Q: Which residue stands out at this site?

A: A leucine near the end of a target helix, surrounded by several side chains of the starting minibinder. The target is the UPF0102 protein GCM10011342_25150 from Alphaproteobacteria. Every structure and binding outcome here is computed, not measured.

Q: These are the sequences.

Target: MPARLTRQQAERRGRLAESIAALLLRLKGYRILAMRYKARGGEVDIVASRAGILVFVEVKARASHEAGITAVTAQARQRIAVAAERFISHKRLHPVPACRYDLITVRHLTPRHHKNAWRAGD

Starting binder: QENARSSSREARLRRRVQRALRILRPILRRHGNSGGDDIADFFAAFQADDDDFDEDLQRLVREVLREAA

Folding the sequences together gives this model.
Amino acid sequence: MPARLTRQQAERRGRLAESIAALLLRLKGYRILAMRYKARGGEVDIVASRAGILVFVEVKARASHEAGITAVTAQARQRIAVAAERFISHKRLHPVPACRYDLITVRHLTPRHHKNAWRAGD
Amino acid sequence: QENARSSSREARLRRRVQRALRILRPILRRHGNSGGDDIADFFAAFQADDDDFDEDLQRLVREVLREAA
């Protein structure tokens, strides 16, 4: 059952990549507020904050950083935006903080942090 | 070295780097080479315009890696 093994391998790679991304963020002084945040209609890999900015981070593990960048689809961006709105509402954040959407691509074990990788509504 | 303890910011940065190394080493042992090249590659992912990874943090990373060798 090759498809089953491939799917399992992809899941393990994704979880490892998320751990590496979270470690990079912590090293940079970000506070991790949530991992694998799920809400109705949306999801995002990491919610973090630093210097008063709320950051929603997607993580992509690919053979190259360029492939990771192109892996973020419009549908994924829309779901992340929904998750962001629900996170802010659920935590009753007032006034609404400045927000940023970041991408962390992981090639092998090496992360690359792409700040402000897209904007809401892109 | 004796001035590293006079700054509470430097102390916090150092602890942050040391904690990151404690977490990173088991990951690299299981999934990569256990040599310093893998650790150096992780930290060399710094981008030129990344203001989150400034000169102070880079210096402290080098110091902690040297002490751990």
């Amino acid at each position: 059952m090759p498809a089953r093994l491939t799917r399992q391998q992809a899941e393990r790679r994704g979880r490892l990549a998320e751990s590496i991304a979270a470690l990079l963020l912590r090293l940079k002084g970000y506070r991790i507020l949530a991992m694998r945040y799920k809400a109705r209609g949306g999801e995002v890999d990491i919610v973090a904050s630093r210097a008063g900015i709320l950051v929603f981070v997607e993580v992509k593990a690919r053979a190259s950083h360029e492939a990771g960048i192109t892996a973020v689809t419009a549908q994924a961006r829309q779901r992340i935006a929904v998750a962001a709105e629900r996170f802010i509402s659920h935590k009753r954040l007032h006034p609404v903080p400045a927000c940023r959407y970041d991408l962390i691509t992981v090639r092998h074990l090496t992360p690359r942090h792409h700040k402000n990788a897209w904007r809401a509504g892109d | 070295q004796e001035n590293a303890r006079s700054s509470s910011r430097e102390a916090r940065l150092r602890r942050r780097v040391q904690r990151a190394l404690r977490i990173l080493r088991p990951i690299l042992r299981r999934h990569g080479n256990s040599g310093g090249d893998d650790i150096a590659d992780f930290f060399a992912a710094f981008q030129a315009d990344d203001d989150d990874f400034d000169e102070d943090l880079q210096r402290l990373v080098r110091e902690v890696l040297r002490e751990a060798a």

How do they meet?

A: That leucine is target Leu27. The binder's first two helices cover it and the nearby target residues Leu16, Ile20, Leu23 and Leu24, while an acidic binder loop faces target Lys28, Arg50 and Lys115. Each design changes the parent sequence, meaning the best binder so far.

Q: What comes of Arg16Leu with Asp41Gln?

A: The pair is expected to hurt badly, leaving no reliable pose. Binder Arg16, in the first helix, lies against target Leu27 and hydrogen bonds to its backbone, which a leucine side chain cannot do. Binder Asp41, in the second helix, only grazes target Thr110, so the arginine seems the likelier loss.

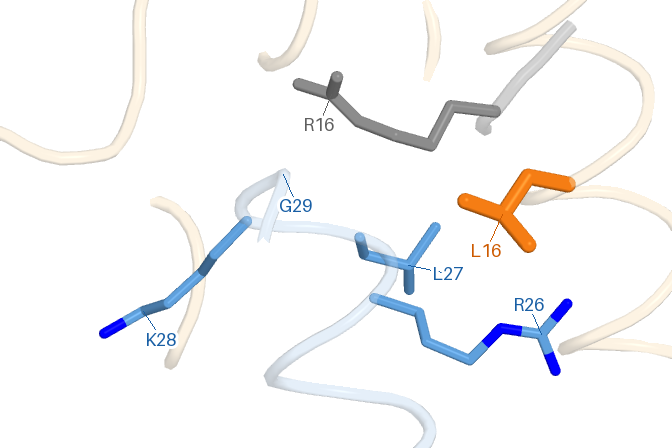
Arg16Leu near target Arg26, Leu27 and Lys28, with the old side chain gray, the new one orange and target residues blue. Only one of the repeated predictions is pictured each time, with dashes for its possible hydrogen bonds; the text follows the consensus of the predictions, so the two can differ.

Q: And Asp50Ala with Phe53Val, in the acidic loop?

A: These are expected to help, and they enter the parent sequence. Binder Asp50 gives up salt bridges to target Lys28 and Lys115, and position 53 leaves target Leu27. Binder Asp49 takes up a bridge to that Lys28, but the contacts do not really explain the gain.

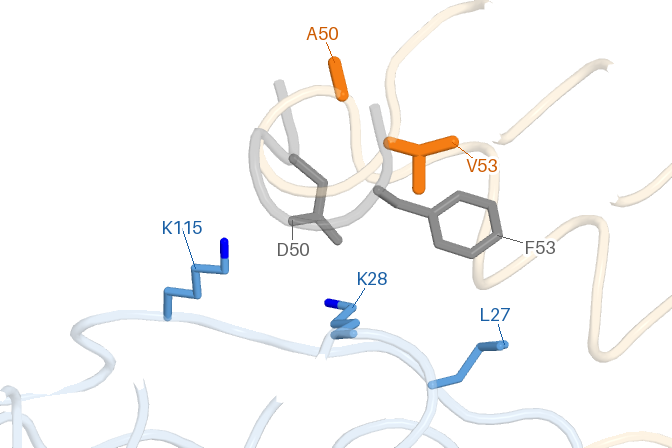
Asp50Ala and Phe53Val with target Leu27, Lys28 and Lys115.

Q: How does Leu28Ile with Phe42Lys fare?

A: It is expected to hurt severely, and no dependable complex emerges. Binder Leu28, in the first helix, rests on target Leu109, while binder Phe42, in the second, spans target Ile20, Leu23, Leu24 and Pro111. Burying a charge in that greasy patch is probably costly, though the isoleucine may contribute.

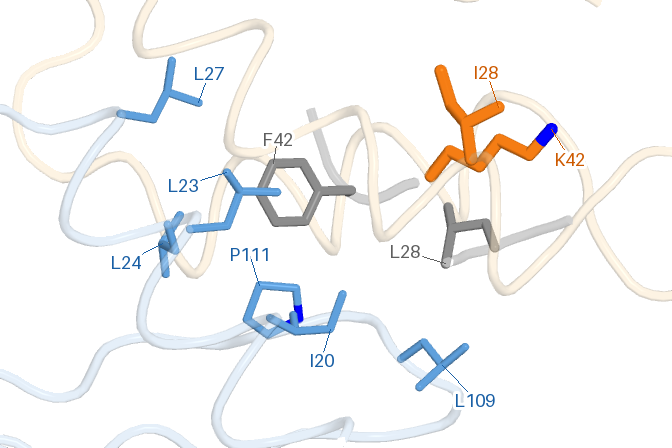
Phe42Lys and Leu28Ile, overlaid on the earlier pose, near target Ile20, Leu23, Leu24, Leu109 and Pro111.

Q: What about Ile23Glu with Asp41Glu?

A: The combination is expected to help and is carried forward. Binder Glu23, in the first helix, keeps the isoleucine's contact with target Leu23 and adds a salt bridge to target Arg26. Binder Glu41, one carbon longer than aspartate, now hydrogen bonds to target Thr110. Either could account for the gain.

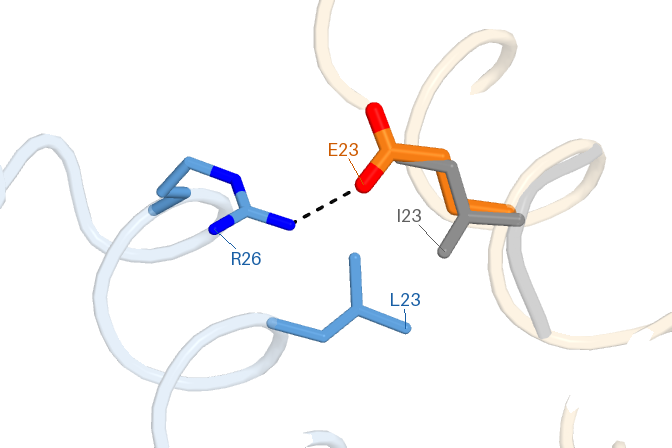
Ile23Glu beside target Leu23 and Arg26.

Q: Leu24Phe, Asn33Thr and Ala45Ile together?

A: They are expected to hurt. Binder position 24 still meets target Leu23, loop position 33 stays marginal, and position 45, in the second helix, shifts from target Pro111 to Thr110. Binder Ala20 and Leu28 lose their hold on target Leu23 and Leu109 respectively, suggesting that added bulk unsettles the fit.

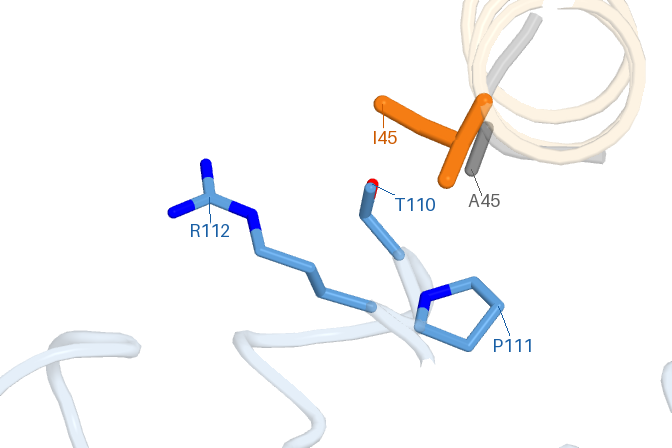
Ala45Ile near target Thr110, Pro111 and Arg112.

Q: What happens with Ile27Lys and Glu41Arg?

A: Little difference is expected, so the parent sequence stays. In the first helix, binder Lys27 still touches target Leu16 and Ser19, trading contact with target Ile20 for a hydrogen bond to the serine. Binder Arg41 leans on target Thr110 without the hydrogen bond. Gains and losses may cancel.

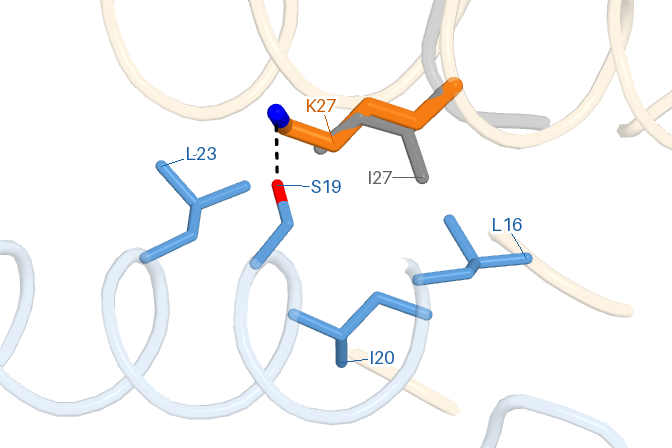
Ile27Lys among target Leu16, Ser19, Ile20 and Leu23.

Q: And His31Phe alone?

A: It is expected to be about neutral and is not kept. Late in the first helix, the histidine touches target Arg12 and Leu16, whereas phenylalanine touches target Arg13, Leu16 and Leu109. The greasier ring fits, without evident benefit.

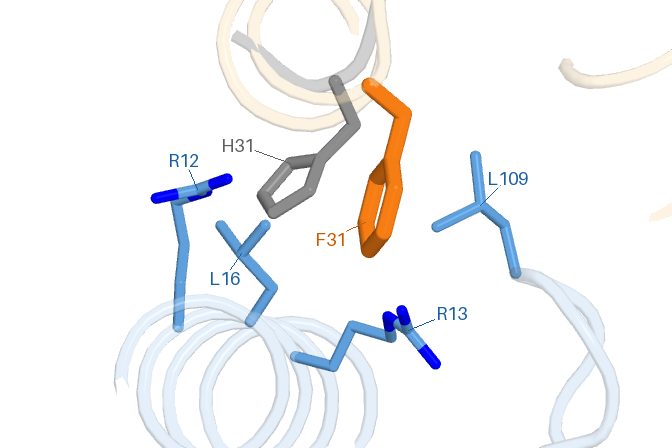
His31Phe with target Arg12, Arg13, Leu16 and Leu109.

Q: Does Glu41Gln matter?

A: It is expected to change little, and the glutamate stays. Glutamine has the same reach and also hydrogen bonds to target Thr110, so the negative charge appears dispensable.

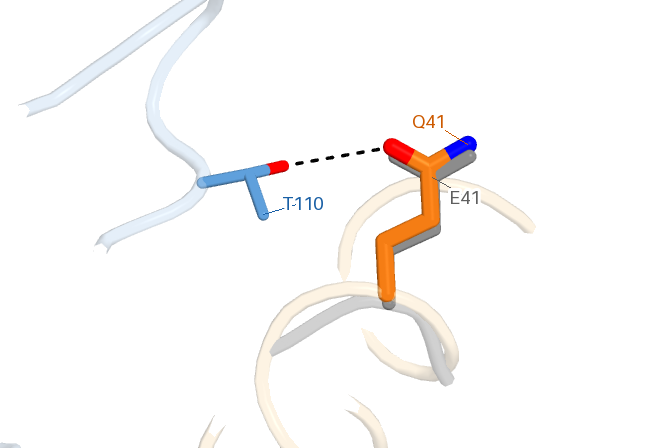
Glu41Gln next to target Thr110.

Q: How about Asp38Glu with Phe46Tyr, in the second helix?

A: This design is expected to hurt. Binder position 38 merely brushes the target, at Leu109 before and His108 after. Binder Tyr46 meets target Leu24, Leu27 and Lys28 just as phenylalanine does. Its hydroxyl may sit poorly among leucines, but the contacts show no clear cause.

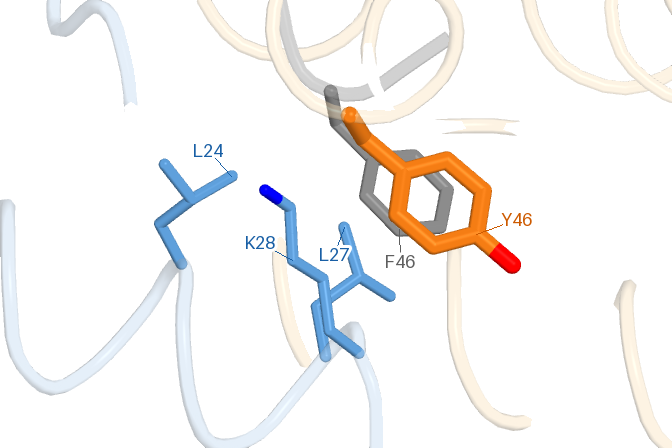
Phe46Tyr against target Leu24, Leu27 and Lys28.

Q: What do Arg16Val, His31Phe and Phe42Leu do?

A: They are expected to hurt greatly, with no trustworthy pose. His31Phe is harmless alone, so suspicion falls on the other two. Valine cannot make the backbone hydrogen bond to target Leu27, and leucine offers less surface to the patch around target Ile20 and Leu24.

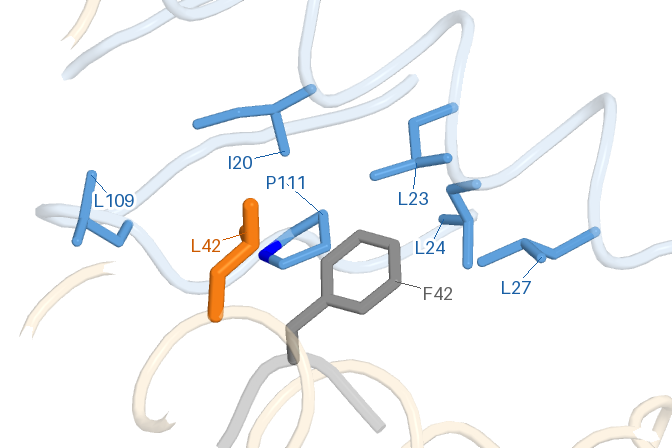
Phe42Leu near target Ile20, Leu23, Leu24 and Pro111.

Q: And Asp38Phe with Phe42Ile?

A: The pair is expected to hurt a great deal. Binder Ile42 keeps target Leu23 and Pro111 but loses Ile20 and Leu24. Binder Phe38, unlike the aspartate, reaches target Ile20 and Leu23, yet several first-helix contacts vanish. A ring at 38 apparently cannot replace the one at 42, and may itself disturb the fit.

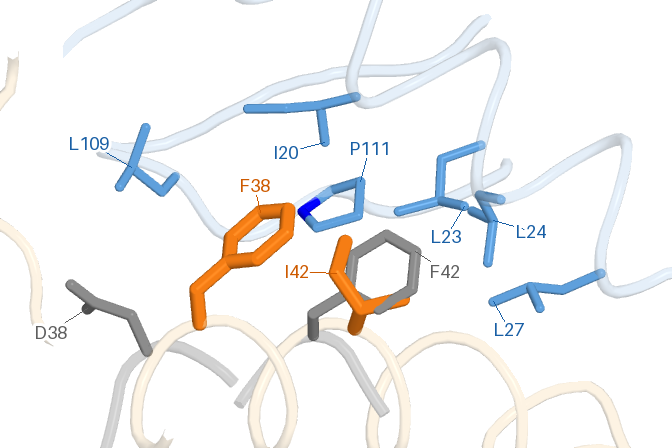
Phe42Ile and Asp38Phe by target Ile20, Leu23, Leu24 and Pro111.

Q: What does Phe46Val do?

A: It is expected to help, and joins the parent sequence. Valine keeps target Leu24 and Leu27 but lets go of target Lys28. Binder Asp49 now lies against that lysine, and binder Asp52 against target Tyr30, though it loses its bridge to the lysine. The smaller side chain may let the loop settle better.

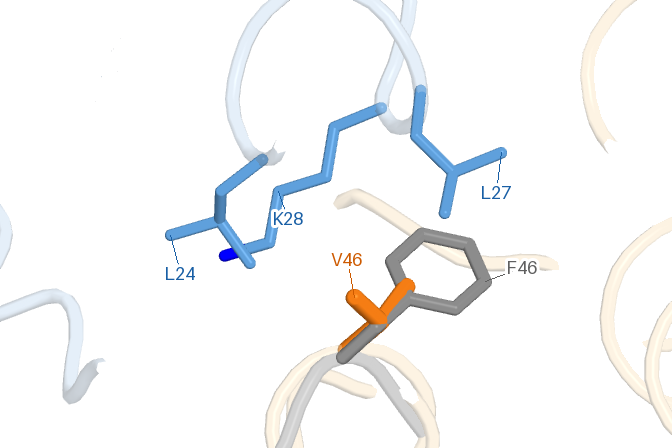
Phe46Val with target Leu24, Leu27 and Lys28.

Q: And Asn33Phe, in the loop after the first helix?

A: No real change is expected, and it is left out. The asparagine has no lasting contact, while the ring reaches target Leu16, His108 and Leu109. However, binder Asp49 and Asp51 lose their salt bridges to target Lys115, perhaps offsetting the new packing.

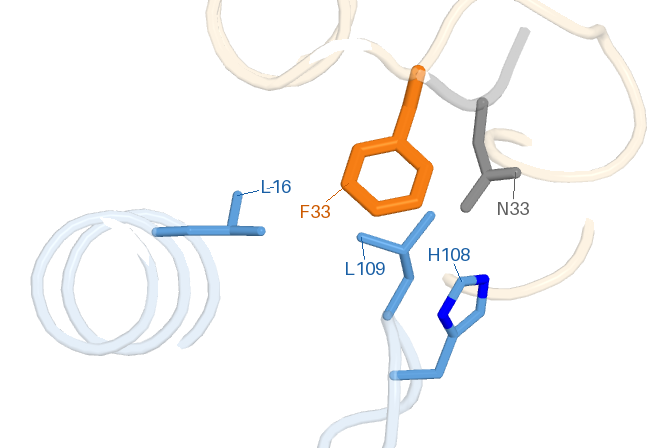
Asn33Phe near target Leu16, His108 and Leu109.

Q: What about Arg16Lys with Glu41Ser?

A: These are expected to hurt sharply. Binder Lys16 keeps the charge and still touches target Leu27, but the backbone hydrogen bond disappears. Binder Ser41 hardly reaches target Thr110. Since the Glu41Arg design loses its bond to that threonine with little effect, position 16 is the stronger suspect.

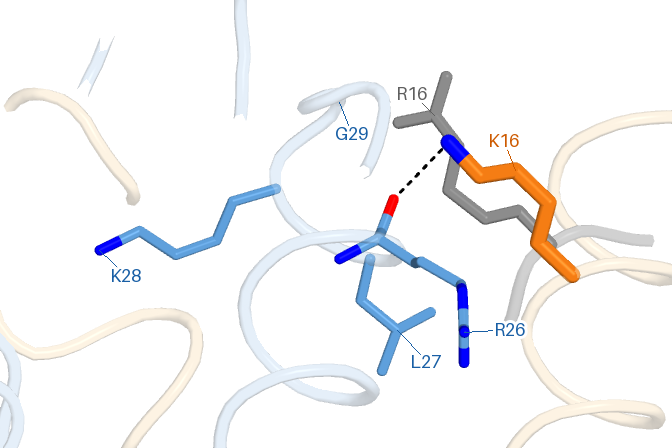
Arg16Lys beside target Arg26, Leu27, Lys28 and Gly29.

Q: His31Tyr with Asp49Met?

A: That is expected to hurt. Binder Tyr31 keeps target Leu16 but loses Leu109. Binder Met49 spreads over target Leu24, Lys28, Pro111, Arg112 and His113, but cannot form the aspartate's salt bridges to target Lys28 and Lys115. Wider contact seemingly fails to repay these losses.

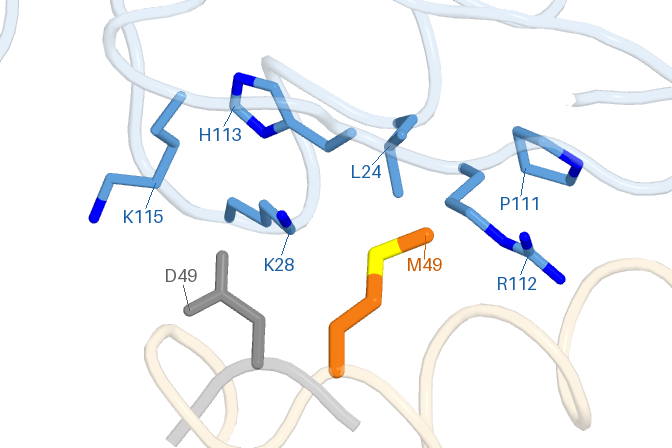
Asp49Met among target Leu24, Lys28, Pro111, His113 and Lys115.

Q: How do Ser8Pro, His31Phe and Val61Ile fare?

A: The trio is expected to help, and all are kept. Binder Phe31 adds target Arg13 to the histidine's contacts with target Leu16 and Leu109. Positions 8 and 61, in the first and third helices, have no stable target contact before or after. His31Phe alone is neutral in an earlier parent sequence, so the source of the gain is unclear.

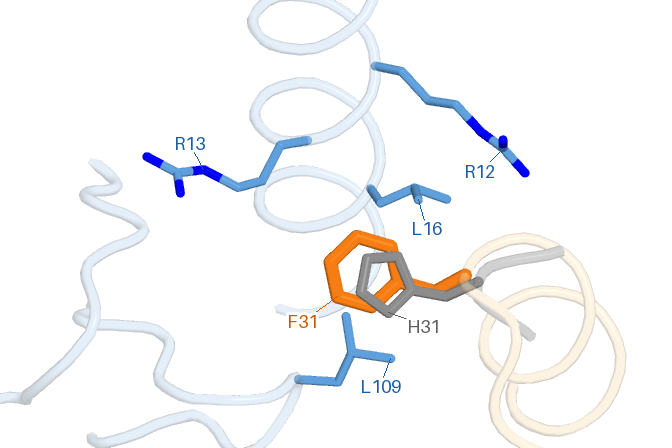
His31Phe beside target Arg12, Arg13, Leu16 and Leu109.

Q: And Asn33Phe, Ala48Glu and Val53Leu?

A: Together they are expected to hurt. Binder Phe33 again reaches target Leu16, His108 and Leu109, while binder Phe31 loses target Arg13 and Leu109 and turns toward Arg12 and Arg15. The rings may compete. Position 48 stays clear of the target and position 53 still just skims target Lys28, but neither can be ruled out.

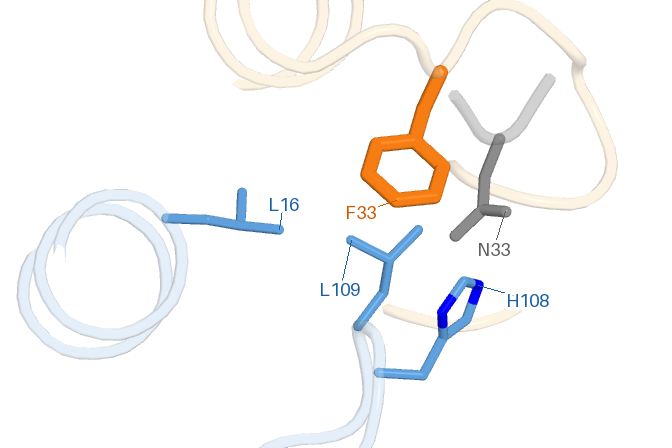
Asn33Phe with target Leu16, His108 and Leu109.

Q: What of Glu55Pro, Gln58Arg and Arg59Ala, in the third helix?

A: They are expected to hurt, though none of these positions holds a contact with the target before or after. Binder Asp52 slips off target Tyr30 and bridges to target Lys28. Proline might reshape the junction of loop and helix, but that is a guess.

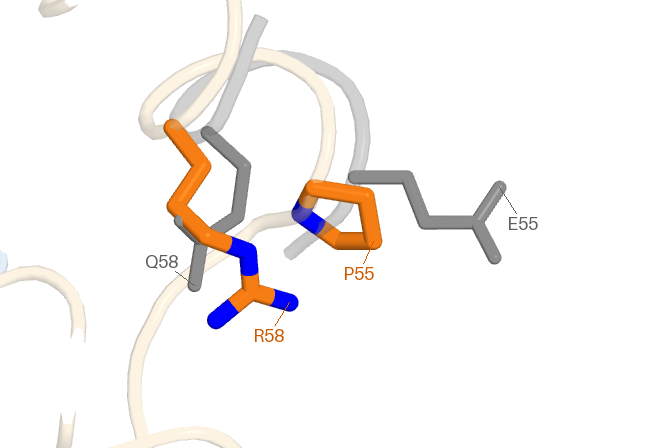
Glu55Pro and Gln58Arg, with no target residue near enough to be drawn.

Q: And Val53Leu alone?

A: It is expected to hurt badly. The valine only grazes target Lys28, and leucine makes no lasting contact. Binder Asp49 loses its packing and salt bridge with that lysine, which binder Asp52 now bridges while losing its hydrogen bond to target Tyr30. Position 53 therefore seems to act through the loop's shape.

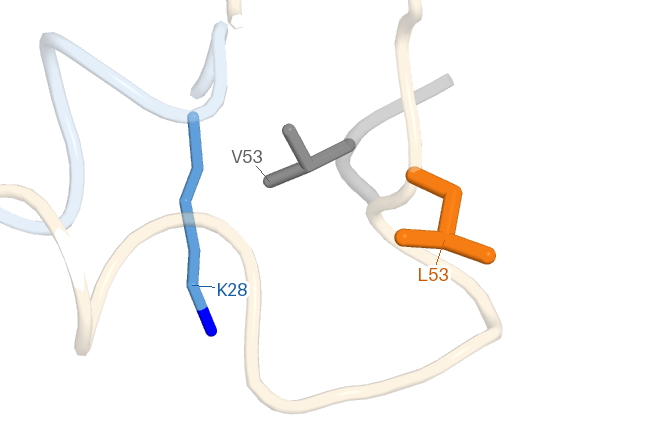
Val53Leu near target Lys28.

Q: Which design comes out best?

A: The one carrying Ser8Pro, Ile23Glu, His31Phe, Asp41Glu, Phe46Val, Asp50Ala, Phe53Val and Val61Ile. It is predicted to bind far better than the start, with a confidently modelled interface.

Its sequence: QENARSSPREARLRRRVQRALRELRPILRRFGNSGGDDIAEFFAAVQADADDVDEDLQRLIREVLREAA

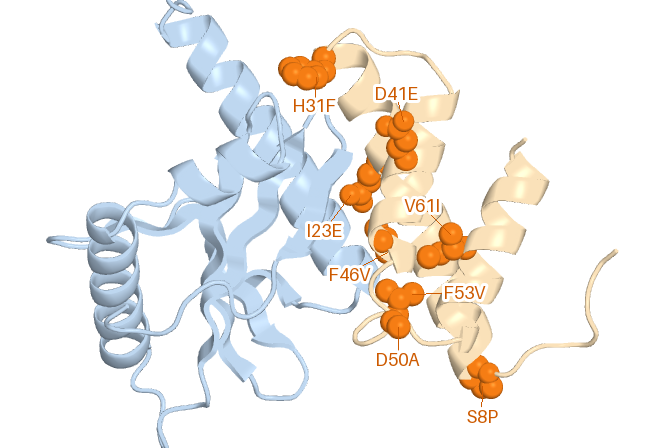
The final complex, with the target pale blue, the binder pale orange and side chains that differ from the start as orange spheres.

Q: So what does this target want from a binder?

A: The predictions favor a hydrophobic center with polar edges. Binder Phe42 covers target Ile20, Leu23, Leu24 and Pro111, and binder Arg16 hydrogen bonds to the backbone of target Leu27. Every design replacing either is expected to hurt greatly, although each includes other changes. Beside them, valine is favored over phenylalanine at binder position 46.

At the edges, the favored design pairs binder Glu23 with target Arg26, and binder Glu41 with target Thr110, where glutamine serves about as well. Binder Asp49, Asp51 and Asp52 supply negative charge for target Lys28, Arg50 and Lys115, with binder Val53 apparently supporting their arrangement.

The predictions argue against leucine at binder position 53, against giving up the acid at 49, and against adding bulk merely to touch more of the target, since those new contacts often come at the cost of existing ones.